# Design review of a nanobody against TusB

The target was sulfurtransferase complex subunit TusB from Gammaproteobacteria.

Target sequence: MSTLHIINQSPFGSTSLEQCLSVCLDGDSILFTQDGVLVLQNQAALAALKVDYYVLTEDAQARGLEQALSKSEAKAAGYDDFVMLVCSHKNSVTWS

Starting nanobody, numbered sequentially along the chain: QVQLQESGGGLVQAGGSLRLSCAASGRTEGIIALGWFRQAPGKEREFVAAVNVETDKPYNADSVKGRFTISRDNAKNTVSLQMNSLKPEDTAVYYCAATLLDEEIGRYERYWGQGTQVTVSS

Computed backbone of the complex, before any changes:
């Protein structure tokens, strides 16, 4: 069973990512949206990710993180990709 | 409530083709994607293909890229899966899936059809 974990809280002000990682299973994916895209500026958090992860391009652009995204190992996802990520996983959970 | 009805399954020799169809009915206003999952015996249900109902953009799992084509009838909530170059490992029950966004509560919901058997023999 595959779950898409959607994280919209900054790693600098929330434990949502830590909580998410405690329950992630093989085959799960993480999508960072809204303030969650600030994970691109937290090297320790990036190093801890053992599953595929995506960053919503529009939210990164809105926060001036285009270059950080392009230099990262994160997969960039546009709005069309967001819909496809939700529909391609059996479940989704939003960590707010 | 959304109801999904699949059709088009059957037995086919390796290398052959099948076309699956799925019709969505009921409260379809919130559907954002229509697509297909499949489940082989003893395995978890896995994603095959989906189409964004607003943009008609298709997405395929890597395992079927180049062989399967998903398409939608713009006038109806019907999705079709053209399956070419079928392999024995494509043998599975294929489930139509609808993904909905309930805007009142902001949640994504998944509805499933009853499934249609596809069997690919050597």

All structures were predicted, and every effect came from comparing computed interfaces rather than from measurement.

## Step 1: alanine 33 to isoleucine, lysine 57 to glutamate

Predicted affinity fell with these swaps, so the starting design remained the baseline. Ala33 in CDR1 had rested against target Cys87, while Lys57 in CDR2 had grazed target Asp80. The variant could not be placed reliably. Isoleucine may have crowded the cysteine, or glutamate may have repelled the aspartate.

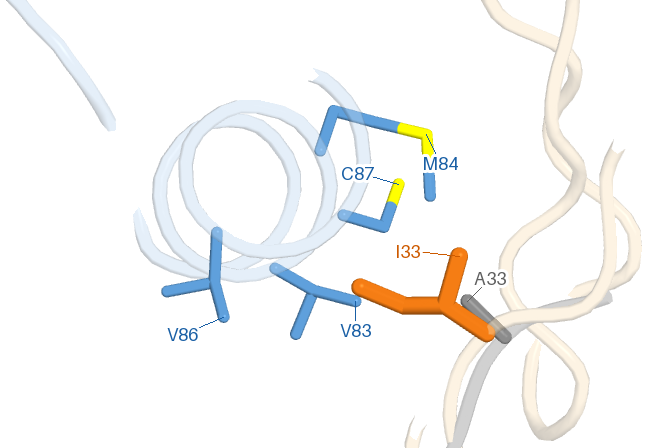
Alanine 33 (gray) to isoleucine (orange), overlaid on the baseline pose, with target Val83, Met84, Val86 and Cys87 in blue. Dashes in these pictures mark polar contacts in a single prediction; some don't hold up in repeat predictions, and the text doesn't count them.

## Step 2: valine 51 to alanine, tyrosine 108 to arginine

This pair lowered predicted affinity and was dropped. Val51 in CDR2 had made no consistent target contact, but Tyr108 in CDR3 had covered target Phe82 and Val86. No dependable pose emerged, possibly because a charged arginine suited that hydrophobic patch poorly.

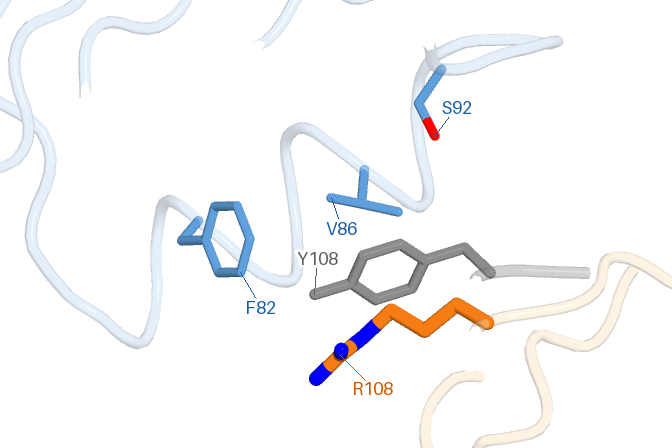
Tyrosine 108 to arginine on the baseline pose, beside target Phe82, Val86 and Ser92.

## Step 3: threonine 99 to proline, tyrosine 108 to tryptophan

With both CDR3 swaps, predicted affinity fell, and the baseline stood. Thr99 had lightly touched target Val86 and Cys87, next to the patch under the binder's Tyr108. The new contacts were uncertain. Proline could have bent the loop, or tryptophan could have been too bulky.

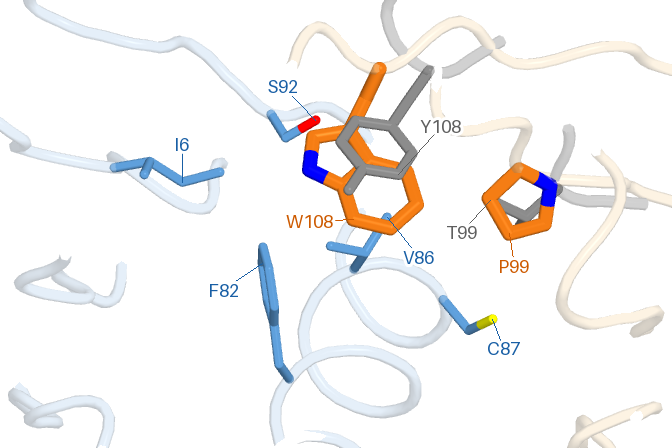
Tyrosine 108 to tryptophan and threonine 99 to proline, with target Ile6, Phe82, Val86 and Cys87.

## Step 4: lysine 57 to arginine, arginine 110 to lysine

Predicted affinity rose sharply, and this variant became the baseline. Where Lys57 had only brushed target Asp80, Arg57 lay against it and formed a salt bridge, plausibly helped by its longer reach.

In CDR3, Arg110 had hydrogen-bonded to the target backbone at Val86 and His89. Lys110 kept those bonds, added one to the backbone of target Cys87, and shifted its packing from that cysteine to target Lys90. Its compact ammonium group may have suited the carbonyls exposed at this helix end. The binder's Tyr108 also gained contact with target Ile6. Neither swap was tested alone, so the gain belonged to the pair.

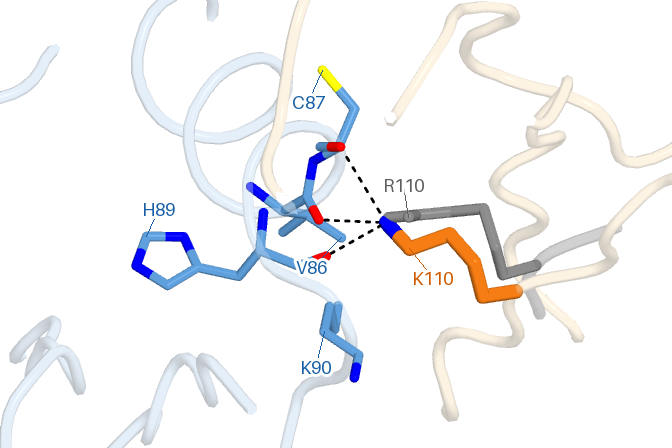
Arginine 110 to lysine, with target Val86, Cys87, His89 and Lys90.

## Step 5: leucine 34 to tyrosine, asparagine 52 to tyrosine

The two tyrosines brought a steep fall in predicted affinity and were discarded. Leu34 in CDR1 had lacked a steady target contact, and Asn52 in CDR2 had skimmed target Asp80 and Val83. No trustworthy pose was found. The rings might have disturbed the nanobody's core or crowded the interface.

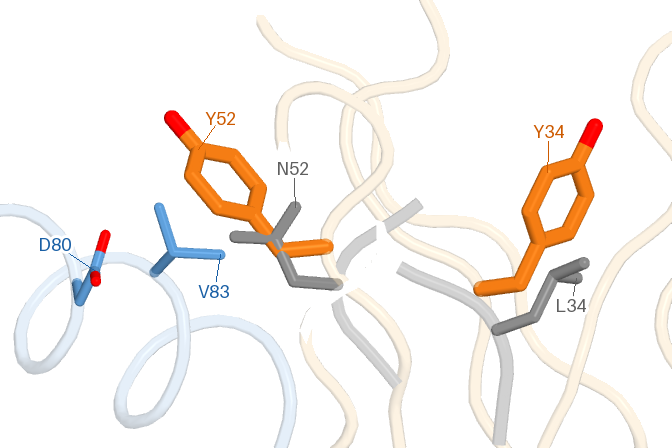
Asparagine 52 and leucine 34 each to tyrosine, with target Asp80 and Val83.

## Step 6: alanine 33 to valine, lysine 110 to valine

Predicted affinity fell far below the baseline, which was retained. The variant's placement was unresolved, but a valine side chain could not supply the three hydrogen bonds from Lys110 to the target backbone. Branching at binder position 33 may also have crowded target Cys87.

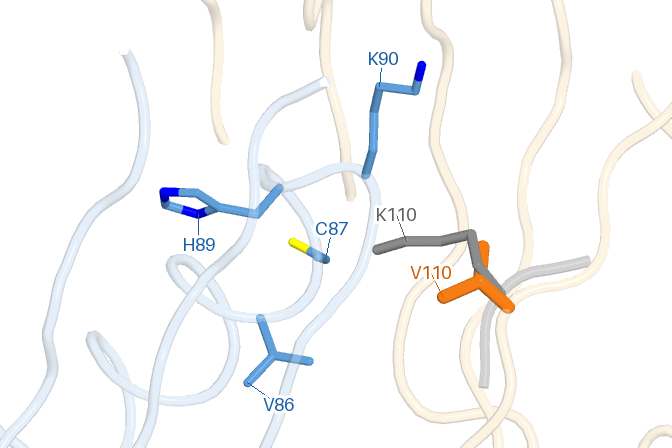
Lysine 110 to valine on the baseline pose, facing target Val86, Cys87, His89 and Lys90.

## Step 7: threonine 55 to tyrosine, lysine 110 to serine

A large fall in predicted affinity ruled these swaps out. The nanobody docked differently: Tyr55 in CDR2 met target Lys90, whereas Thr55 had grazed target Asp80. Ser110 merely brushed target Asp81, and the lysine's backbone bonds were gone. Serine was probably too short to maintain them.

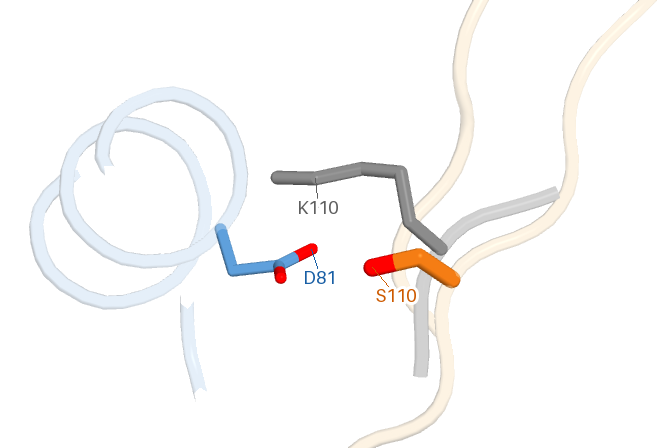
Lysine 110 to serine near target Asp81, with the baseline binder overlaid on the variant's pose.

## Step 8: proline 58 to isoleucine, lysine 110 to aspartate

Predicted affinity dropped heavily, leaving the baseline unchanged. Pro58 in CDR2 had no regular target partner, though it may have shaped its loop. The model gave no reliable arrangement, but Asp110 would have brought negative charge toward the target carbonyls that had accepted the lysine's hydrogen bonds.

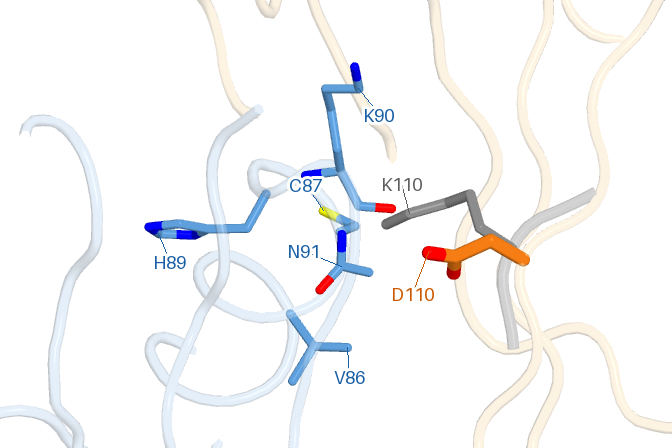
Lysine 110 to aspartate on the baseline pose, with target Val86, Cys87, His89 and Lys90.

## Step 9: arginine 57 to lysine, tyrosine 108 to arginine

Together these swaps reduced predicted affinity, and neither was kept. The pose changed, and Lys57 lost the arginine's salt bridge to target Asp80. Arg108 left target Ile6, Phe82 and Val86, instead hydrogen-bonding to target Lys75, Ser88 and His89. Those polar contacts apparently did not make up for the losses.

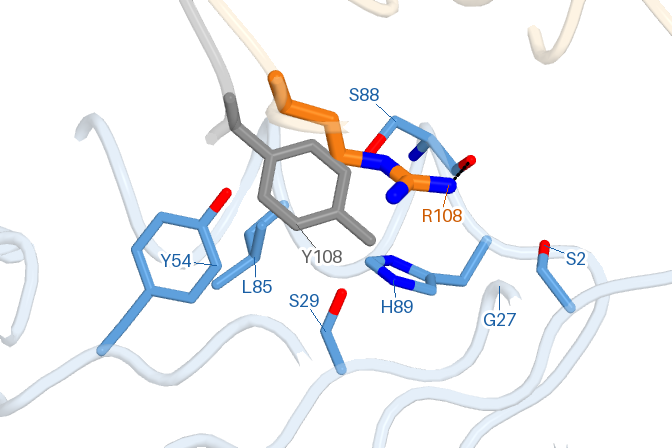
Tyrosine 108 to arginine near target Leu85, Ser88 and His89, with the baseline binder overlaid on the variant's pose.

## Step 10: tyrosine 59 to arginine, tyrosine 108 to asparagine

Replacing both tyrosines made predicted affinity fall, so the baseline held. Arg59 in CDR2 preserved contact with target Met84. Asn108 kept target Val86 and hydrogen-bonded to target Ser92, but gave up target Ile6 and Phe82.

Elsewhere, binder Ile32 reached target Val83 and the backbone of binder Gly106 bonded to target Thr94, while Arg57 stopped packing against target Asp80. The lost packing may have outweighed the additions.

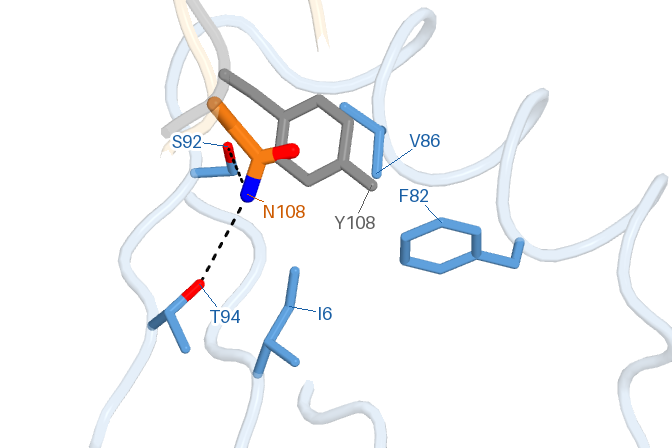
Tyrosine 108 to asparagine, with target Ile6, Phe82, Val86, Ser92 and Thr94.

## Step 11: alanine 50 to leucine, threonine 99 to isoleucine

Predicted affinity fell steeply, and the pair was set aside. Ala50 in CDR2 and Thr99 in CDR3 had both pressed against target Cys87 in the baseline. The variant had no convincing pose, perhaps because larger side chains left the cysteine too little room.

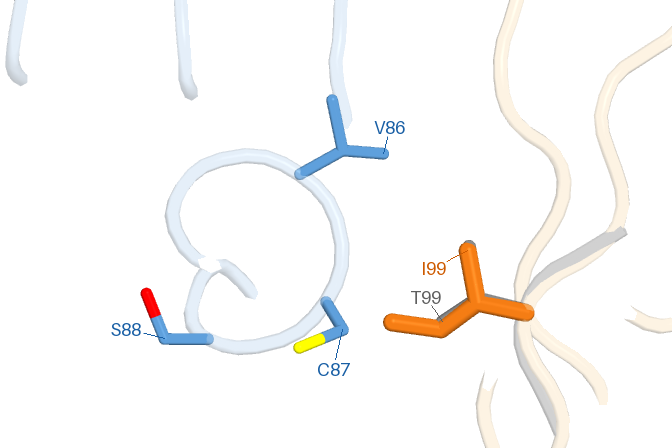
Threonine 99 to isoleucine on the baseline pose, beside target Val86, Cys87 and Ser88.

## Step 12: arginine 57 to aspartate, tyrosine 59 to isoleucine

These CDR2 swaps sent predicted affinity sharply down and were rejected. Arg57 had paired with target Asp80, and Tyr59 had leaned on target Met84. The new contacts could not be established, but reversing the charge likely turned attraction into repulsion, and isoleucine lacked the ring's broad face.

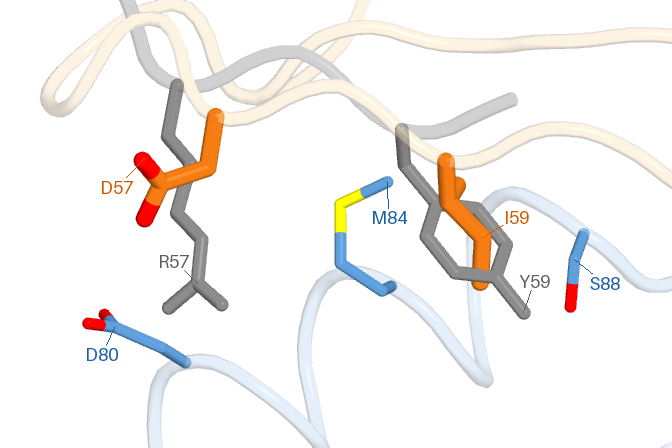
Tyrosine 59 to isoleucine and arginine 57 to aspartate, with target Asp80, Met84 and Ser88.

## Step 13: alanine 50 to tyrosine, asparagine 52 to methionine

The result was a large fall in predicted affinity, and the baseline stayed. Ala50 had sat against target Cys87, with Asn52 just reaching target Asp80 and Val83. No clear pose formed. A tyrosine in the space of a methyl group may have obstructed the target helix.

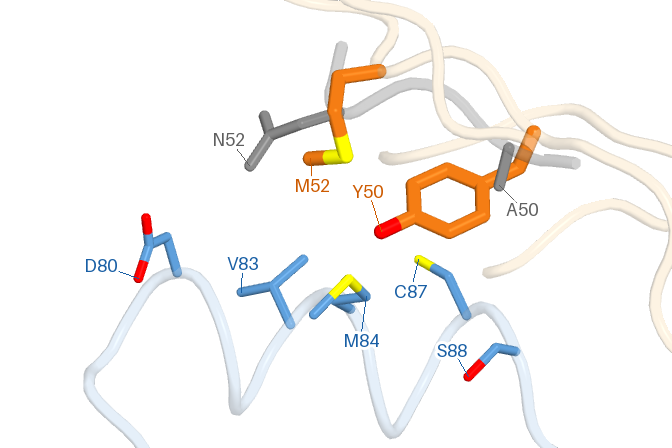
Alanine 50 to tyrosine and asparagine 52 to methionine, with target Asp80, Val83, Met84 and Cys87.

## Step 14: arginine 57 to leucine, threonine 99 to phenylalanine

Predicted affinity fell a long way with this hydrophobic pair, which was not carried forward. The docking was uncertain, but leucine could not reproduce the salt bridge to target Asp80. Phenylalanine may also have overfilled the threonine's place beside target Cys87.

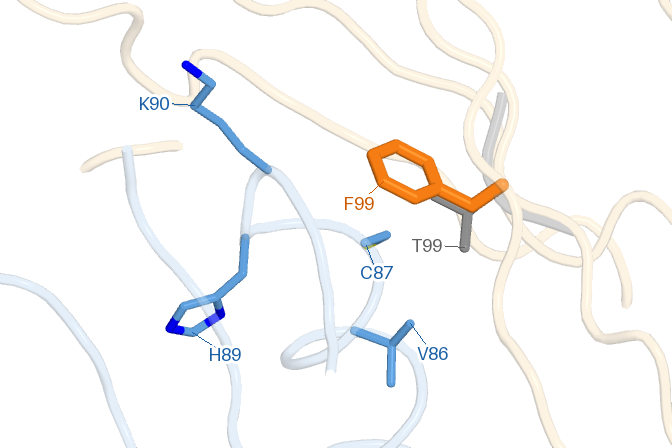
Threonine 99 to phenylalanine on the baseline pose, with target Val86, Cys87, His89 and Lys90.

## Step 15: asparagine 52 to lysine, threonine 55 to leucine

These CDR2 swaps cut predicted affinity severely, and the baseline remained. Both original residues had lain at the edge of target Asp80. Lysine offered a complementary charge, yet the variant had no credible pose. The faint earlier contacts did not explain so large a loss.

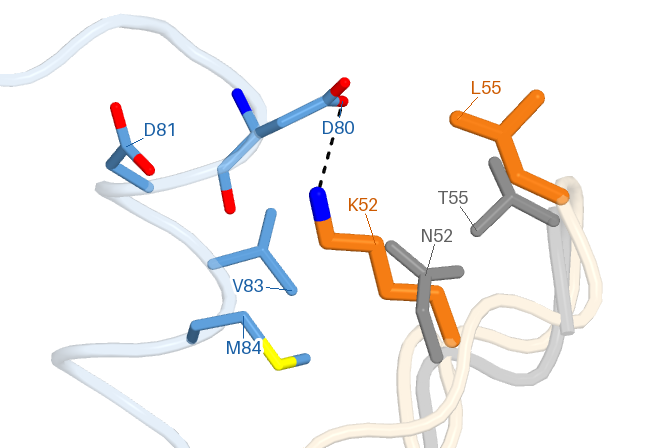
Asparagine 52 to lysine and threonine 55 to leucine, with target Asp80, Asp81, Val83 and Met84.

## Step 16: leucine 101 to histidine, tyrosine 108 to leucine

Predicted affinity rose, and both CDR3 swaps entered the baseline. Leu101 had made no lasting target contact, whereas His101 settled against target Phe82. Leu108 retained the tyrosine's contacts with target Phe82 and Val86 but lost target Ile6.

Binder Ile32 also gained target Val83, and binder Thr99 gained target Val86. A smaller hydrophobic side chain may have let the loops sit closer to the helix, although the two swaps' contributions were not separated.

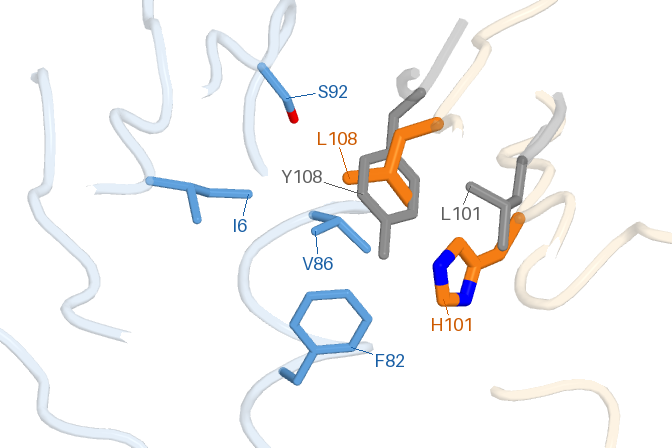
Tyrosine 108 to leucine and leucine 101 to histidine, with target Ile6, Phe82, Val86 and Ser92.

## Step 17: threonine 99 to valine, histidine 101 to phenylalanine

Against the new baseline, predicted affinity fell sharply, and the swaps were dropped. Thr99 had contacted target Val86 and Cys87, and His101 had contacted target Phe82. The replacements were similar in shape, so packing alone did not explain the lack of a dependable pose. The lost polar groups may have supported the loop.

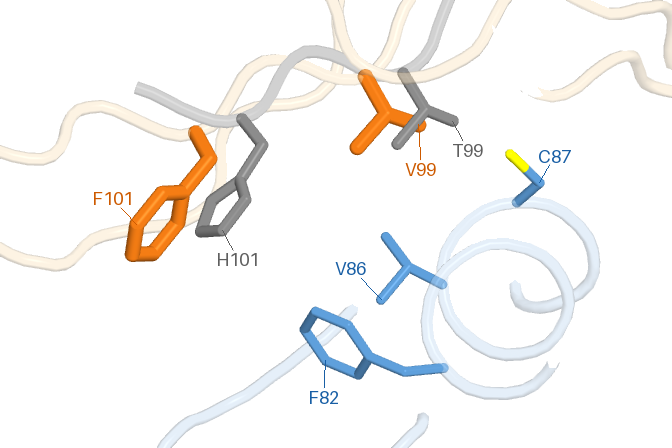
Threonine 99 to valine and histidine 101 to phenylalanine, with target Phe82, Val86 and Cys87.

## The design with Arg57, His101, Leu108 and Lys110

The best design came from step 16, with predicted affinity far above the start and a moderately confident modelled interface. It combined lysine 57 to arginine, leucine 101 to histidine, tyrosine 108 to leucine and arginine 110 to lysine.

Final sequence: QVQLQESGGGLVQAGGSLRLSCAASGRTEGIIALGWFRQAPGKEREFVAAVNVETDRPYNADSVKGRFTISRDNAKNTVSLQMNSLKPEDTAVYYCAATLHDEEIGRLEKYWGQGTQVTVSS

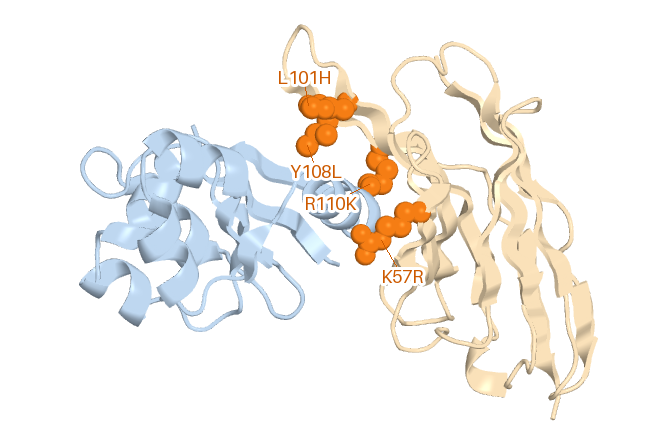
The final complex, with the target pale blue, the binder pale orange and the changed side chains as orange spheres.

## What the predictions favored against TusB

The predictions favored a binder that gripped the target from Asp80 to Lys90, along a helix and the loop after it. Because swaps came in pairs, the preferences at single positions remained inferences.

Target Asp80 was best served by a salt bridge from binder Arg57 and hydrogen bonds from binder Asn52 and Tyr59, whose ring also covered target Met84. At the helix's other end, lysine was favored at binder position 110, bonding in the final model to the target backbone at Val86 and His89. The untested framework residues Phe37, Phe47 and Trp112 packed along target Cys87 to Lys90.

Between those anchors, target Phe82 and Val86 suited a hydrophobic residue at binder position 108, ideally leucine alongside His101. Target Cys87 suited small binder neighbors: Ala33, Ala50 and Thr99. The predictions argued against adding bulk around that cysteine, placing acidic residues at binder positions 57 or 110, replacing Lys110 with a short side chain, or putting arginine or asparagine at binder position 108.